Redesigning a minibinder against a putative zinc-finger protein from Pseudomonas

Target sequence: MLSCKELVANSSDYLDNRLSLSRGLEVRLHLTLCVNCRRFIRQMKISQAVYRKMQLEKAEDLDGLAQKLADAQRSSD

Starting binder: SKKEKVKEKLKEFKKLKKLIKKNKKKFKKDKKVSRFLDRLEKNTDVNEKVLAKLAKKPGSEKDEEAIFKFFDEKLEIYSEMLKILEDYAQ

Predicted starting complex, target first:
């Protein structure tokens, strides 16, 4: 069974869909069993979505970033 | 005290960034861990930029509370995952 250490080590590849089918299934199984690892993956997904929006938009649109982060945090509750 | 809260969070993220860099040296030959640490460092750099903007811009108290909760949760989770990772090579 995949450990929390192994999940953390494989987390970037998991998020990029670079894991083998068997390794990806092990990560997904672990996520059904471990609340902290689910919270970790969720936080990385939210951060990635926000960062992509920042990269597509200029620095001046960062004025709306606070609203986007607040909305993302509230929806995760 | 908004400016002071931002200053505290920036300090915490700077400490996290130092810990990330320490682990990048420790795990430089592990490609999977290195990819994770690179992603984490990039996320931390962006958080510093967002916090610096918050210090300068007035906002609603509701939005500020949600934003600080987001950063508090991120700091907690990232720190915990780095501690787990530090034991990985032992």
């Amino acid at each position: 069974m995949l450990s929390c250490k192994e999940l953390v080590a494989n987390s970037s590849d998991y998020l990029d869909n670079r894991l083998s089918l068997s390794r990806g299934l092990e990560v997904r199984l672990h996520l059904t069993l471990c609340v902290n690892c689910r919270r970790f993956i969720r936080q990385m997904k939210i951060s990635q979505a926000v960062y992509r929006k920042m990269q597509l938009e200029k620095a001046e649109d960062l004025d709306g970033l606070a609203q986007k982060l607040a909305d993302a945090q509230r929806s995760s509750d | 005290s908004k400016k002071e809260k931002v200053k505290e969070k920036l300090k915490e993220f700077k400490k996290l960034k130092k810990l990330i860099k320490k682990n990048k040296k420790k795990f430089k030959k592990d490609k999977k861990v290195s990819r994770f640490l690179d992603r984490l460092e990039k996320n931390t750099d962006v958080n510093e930029k967002v916090l610096a903007k918050l210090a300068k811009k007035p906002g609603s108290e509701k939005d500020e509370e949600a934003i600080f909760k987001f950063f508090d949760e991120k700091l907690e989770i990232y720190s915990e995952m780095l501690k787990i990772l530090e034991d990985y090579a032992q």

All structures and binding changes described here were computed, and none was checked by experiment.

1. K32N/A66F was a poorer predicted binder than the starting design. Binder N32 kept the hydrogen bond to target N10, and F66 rested on target A70 as the alanine had. However, binder D63 and I67 both came off A70, and D63 lost its salt bridge to target R74. The bulky ring may have crowded its neighbours, though neither replacement was tested alone.

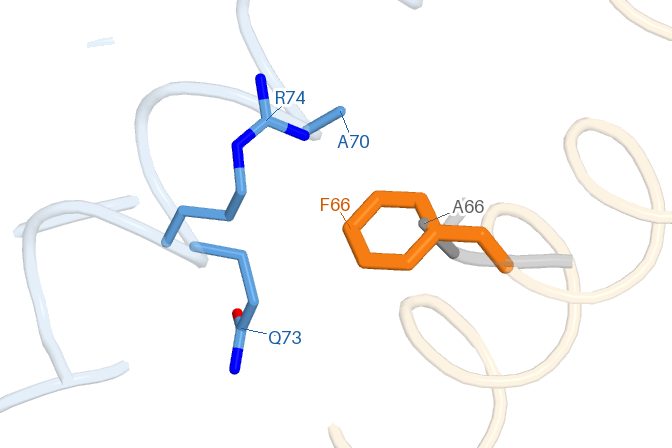
A66F beside target A70, Q73 and R74, with the old side chain in gray, the new one in orange and target residues in blue. These views use one predicted model apiece and draw its polar contacts as dashes; some don't hold up in repeat predictions, and the text doesn't count them.

2. K32Q/D63T left predicted affinity about the same. Binder Q32 hydrogen-bonded to target D13 as well as N10, and packed against A9. Binder T63 gave up the R74 salt bridge and lay against target A66 instead. These changes may have cancelled, or each may have mattered little. The starting design remained the current lead.

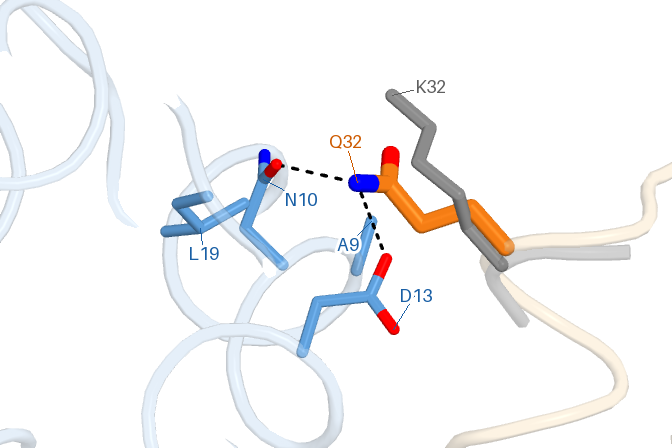
K32Q with target A9, N10, D13 and L19.

3. E73D made no appreciable difference to the modelled interaction. The shorter acid, in the binder's third helix, traded a hydrogen bond to target Q73 for a salt bridge with target R39. One polar partner was apparently as good as the other, and the replacement was not kept.

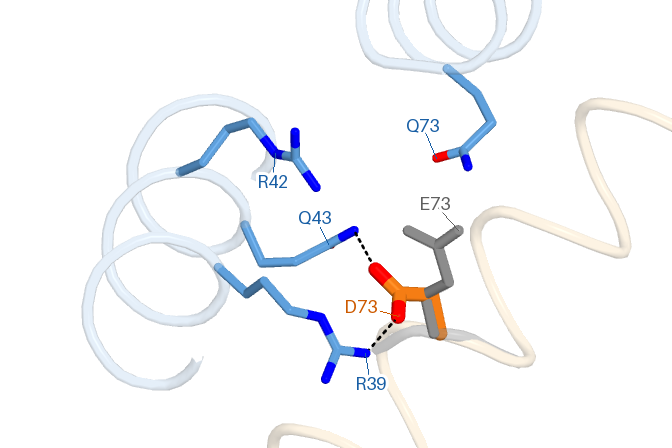
E73D with target R39, R42, Q43 and Q73.

4. K62L/F70W/E73Q/I77V was predicted to weaken binding. The variant could not be placed reliably on the target, so its contacts were unknown. In the current lead, binder F70 sat among target Q43, I46, L69 and Q73, and binder I77 lay on target R39 and F40. Enlarging one and trimming the other could have spoiled the fit, but the four replacements could not be separated.

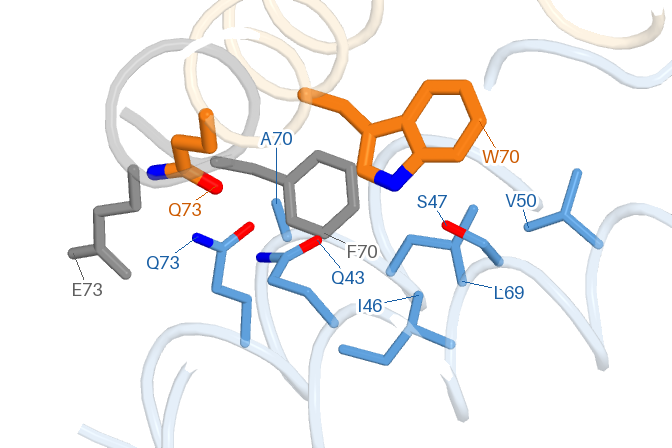
F70W and E73Q with target Q43, I46, S47, V50, L69, A70 and Q73.

5. With K57E, predicted binding was essentially unchanged. The lysine, in a binder loop, had leaned on target D63, and the glutamate put a like charge beside it. A flexible loop can probably accommodate such repulsion cheaply. The starting design stayed in place.

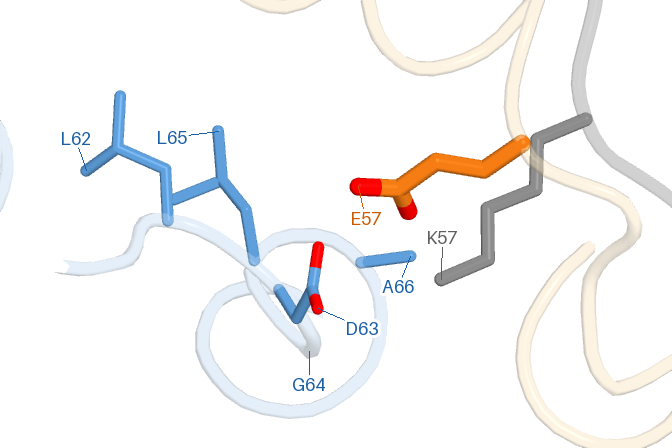
K57E with target L62, D63, G64, L65 and A66.

6. N43H gave a large predicted gain. The asparagine, in the binder's second helix, had touched only target S47. Histidine spread across target M44, S47 and Q48 and hydrogen-bonded to Q48. Its flat ring offers both packing surface and polar nitrogens, which probably suited this partly greasy, partly polar patch. This design became the current lead.

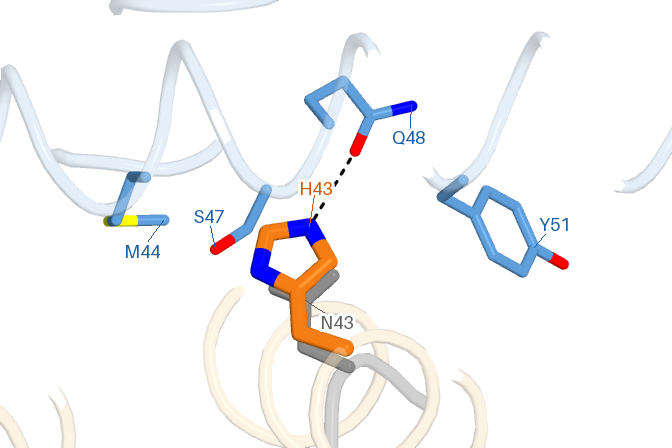
N43H with target M44, S47, Q48 and Y51.

7. F70Y/M81F was neither a better nor a poorer predicted binder. Binder Y70 stayed on target I46, L69 and Q73 but no longer packed on Q43, while binder F81 kept the methionine's contacts and reached target C37. Nearby, binder K74 gained hydrogen bonds to target Q43, while binder I67 and F71 slipped off L69. The slightly larger side chains seemed to be accommodated without benefit, and were not kept.

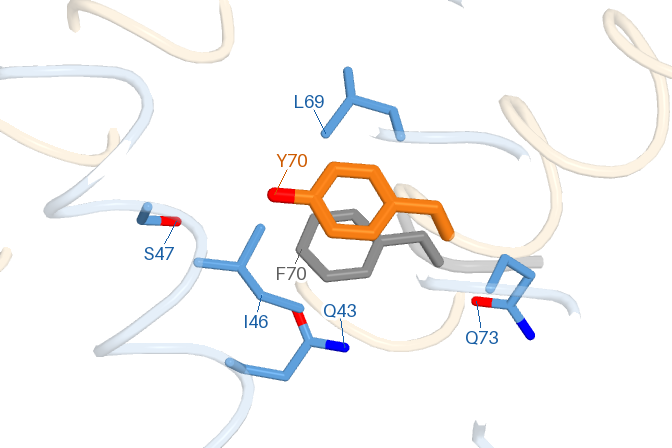
F70Y with target Q43, I46, S47, L69 and Q73.

8. I84Y did not shift predicted affinity. Near the end of the binder's third helix, tyrosine covered target C4 and K5 just as isoleucine had. The extra bulk found no new partner, and the current lead stood.

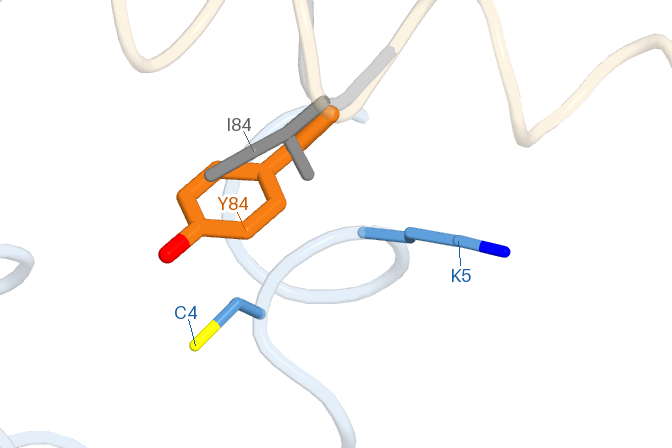
I84Y with target C4 and K5.

9. With R39Y, the modelled interaction got much weaker. Binder R39 had formed a salt bridge with target D16, hydrogen-bonded to Q48 and to both the side chain and backbone of S12, and packed on S12, L15 and M44. Tyrosine kept some packing and the Q48 bond, but lost the salt bridge, the S12 bonds and the L15 contact. Binder H43 also lost its bond to Q48. A neutral ring with a single hydroxyl apparently could not stand in for arginine's charged, branched tip.

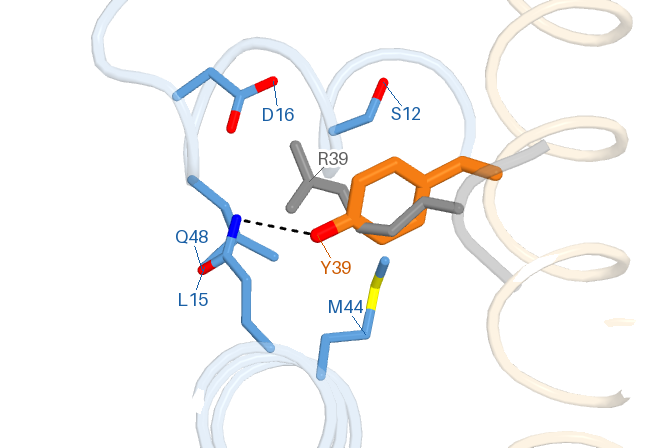
Binder R39Y with target S12, L15, D16, M44 and Q48.

10. I77L had no clear effect on predicted binding. In the current lead, the binder's isoleucine lay against target N36, R39, F40 and Q43, whereas leucine retained only R39. The contacts did not explain why this cost so little. Isoleucine was retained.

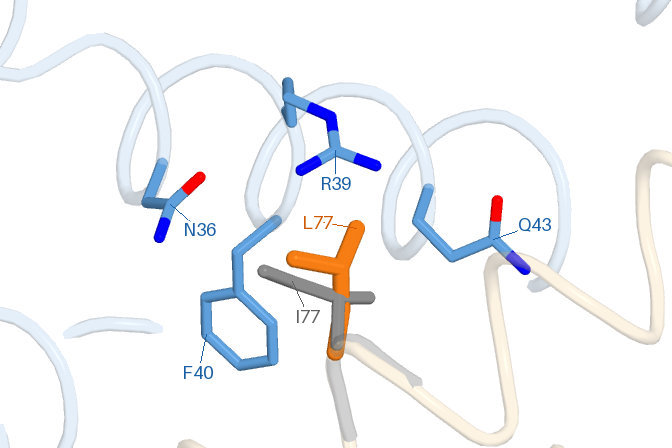
I77L with target N36, R39, F40 and Q43.

11. F36L/K53E was predicted to strengthen binding. Binder L36 stayed on target V8 and M44, left F40 and picked up S12, while binder L40 came into contact with target F40 and M44. The smaller side chain may have let the helix settle more closely. Binder E53 gave up the lysine's salt bridge with target D63, but packed on target L62, D63 and A66 and hydrogen-bonded to the A66 backbone. Either replacement could have been responsible, and both passed into the current lead.

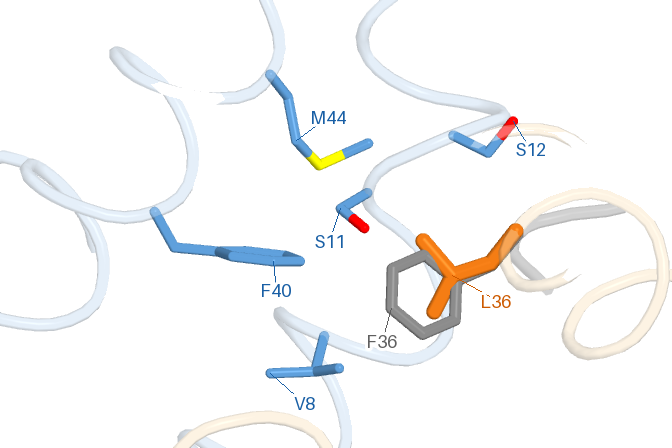
F36L with target V8, S11, S12, F40 and M44.

12. K32V/L36I/A66Q/F70H produced a large predicted loss, and no dependable model of the complex emerged. Valine could not make the side-chain hydrogen bond that binder K32 had offered target N10, and histidine put a smaller, more polar ring where binder F70 had met target I46 and L69. These were plausible liabilities, but the replacements at binder positions 36 and 66 could also have contributed.

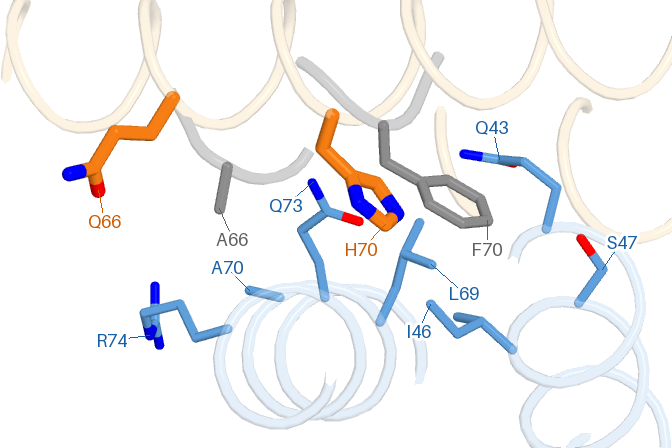
F70H and A66Q, laid onto the earlier design's pose, with target Q43, I46, S47, L69, A70, Q73 and R74.

13. For F70T/E73Y, predicted affinity was lower. Binder T70 only grazed target Q43, abandoning the phenylalanine's contacts with I46, L69 and Q73. Binder Y73 still packed on Q43 but lacked the salt bridge to target R39 that E73 made in the current lead. Lost hydrophobic packing was a likely cause, although the lost charge could have shared the blame.

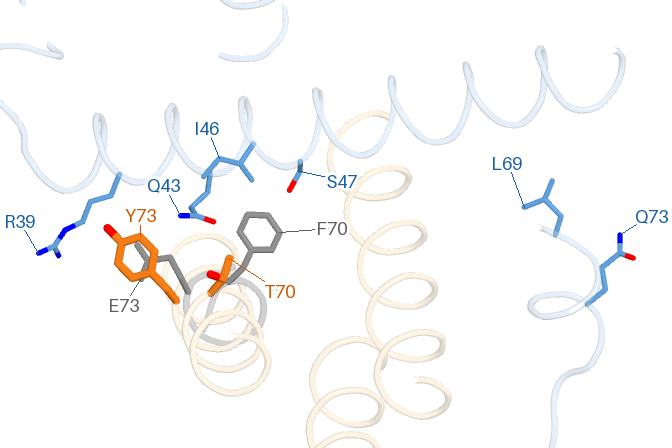
F70T and E73Y with target R39, Q43, I46, S47, L69 and Q73.

14. D63T, now on its own, left the modelled interaction about as strong as before. The binder's threonine lost target A70 and the R74 salt bridge, but packed on target L62 and A66 and hydrogen-bonded to target D63. As in trial 2, the salt bridge appeared replaceable. The current lead was unchanged.

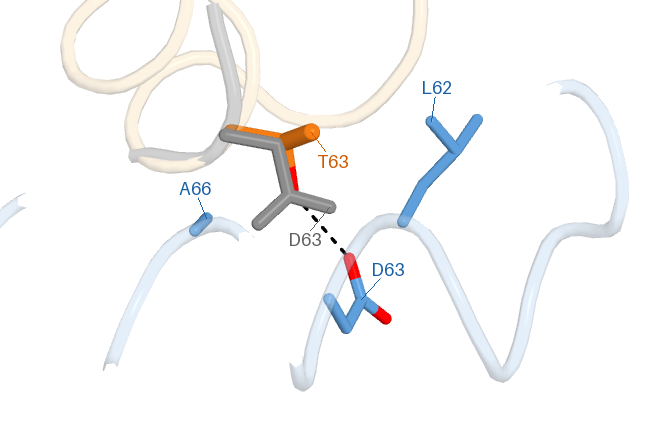
Binder D63T with target L62, D63 and A66, the old binder laid onto the new pose.

15. R39Y/E53T/F70V/L85G was a far poorer predicted binder, with no trustworthy placement on the target. R39Y had already caused a large predicted loss alone and might have sufficed here. In addition, valine removed the ring at binder position 70, and glycine, a poor helix former, removed the leucine that had covered target V8 and A9.

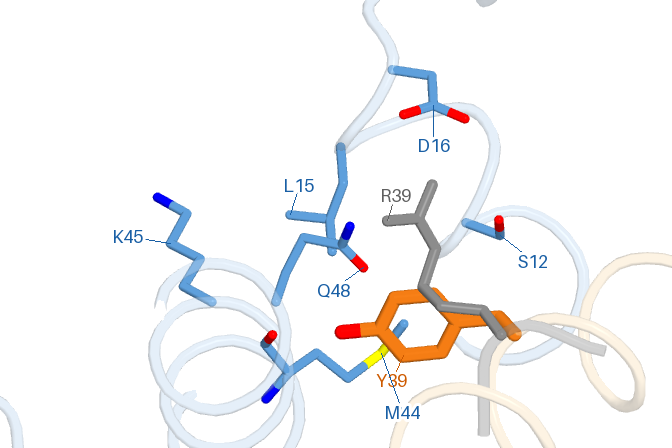
Binder R39Y, laid onto the earlier design's pose, with target S12, L15, D16, M44, K45 and Q48.

16. V50I/K57Q/K74V/A89P brought a predicted gain. Binder I50 kept the valine's contacts with target L65 and A66 and extended to L69, a natural fit for a longer hydrophobic side chain. Binder V74 exchanged the lysine's hydrogen bond to target S47 for packing on Q43, while binder N47 bonded to S47 and H43 added a bond to the Q48 backbone. Binder Q57 lost the lysine's salt bridge to target D63, and position 89 made no lasting contact before or after. No single replacement could be credited, and all four were kept.

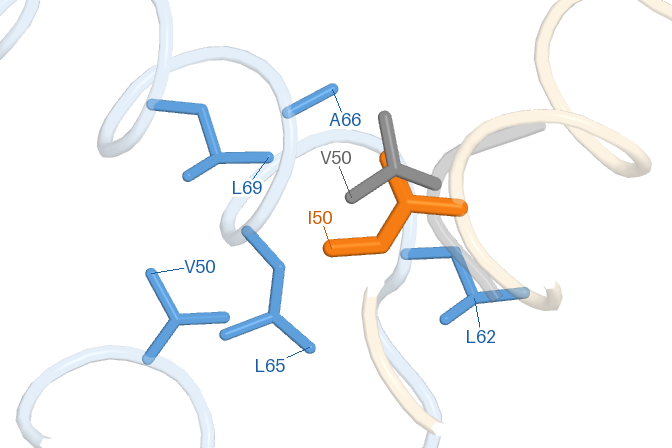
V50I with target V50, L62, L65, A66 and L69.

The design from trial 16 was the best overall. It carried F36L/N43H/V50I/K53E/K57Q/K74V/A89P, had a confidently modelled interface and was a far better predicted binder than the starting design.

Final binder: SKKEKVKEKLKEFKKLKKLIKKNKKKFKKDKKVSRLLDRLEKHTDVNEKILAELAKQPGSEKDEEAIFKFFDEVLEIYSEMLKILEDYPQ

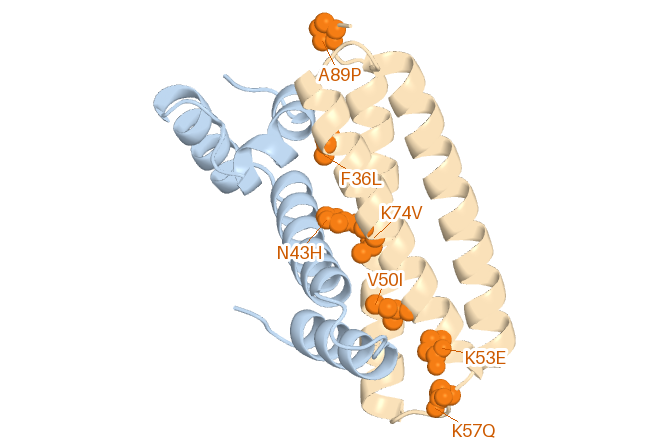
The final complex, with the target in pale blue, the binder in pale orange and side chains that differ from the start as orange spheres.

For this target, the predictions most clearly favored two residues on the binder's second helix: arginine at 39, to engage target S12, D16 and Q48, and histidine at 43, to cover M44 and S47 while bonding to Q48. Around them, the best design placed aliphatic side chains at binder 36 and 40 against target V8, F40 and M44, at 50 against L65, A66 and L69, and at 74 against Q43, though the replacements at 36, 50 and 74 were only tested in combination.

On the third helix, the predictions favored phenylalanine or tyrosine at binder 70, against target I46 and L69. Tryptophan, histidine, threonine and valine there appeared only in poorer predicted binders, always alongside other replacements. Binder 77, 81 and 84 accepted the alternative hydrophobic side chains leucine, phenylalanine and tyrosine, respectively, and the charges at 57 and 63 seemed dispensable. The predictions argued most strongly against trading arginine 39 for tyrosine, and more tentatively against stripping the ring from 70 or adding bulk at binder 66.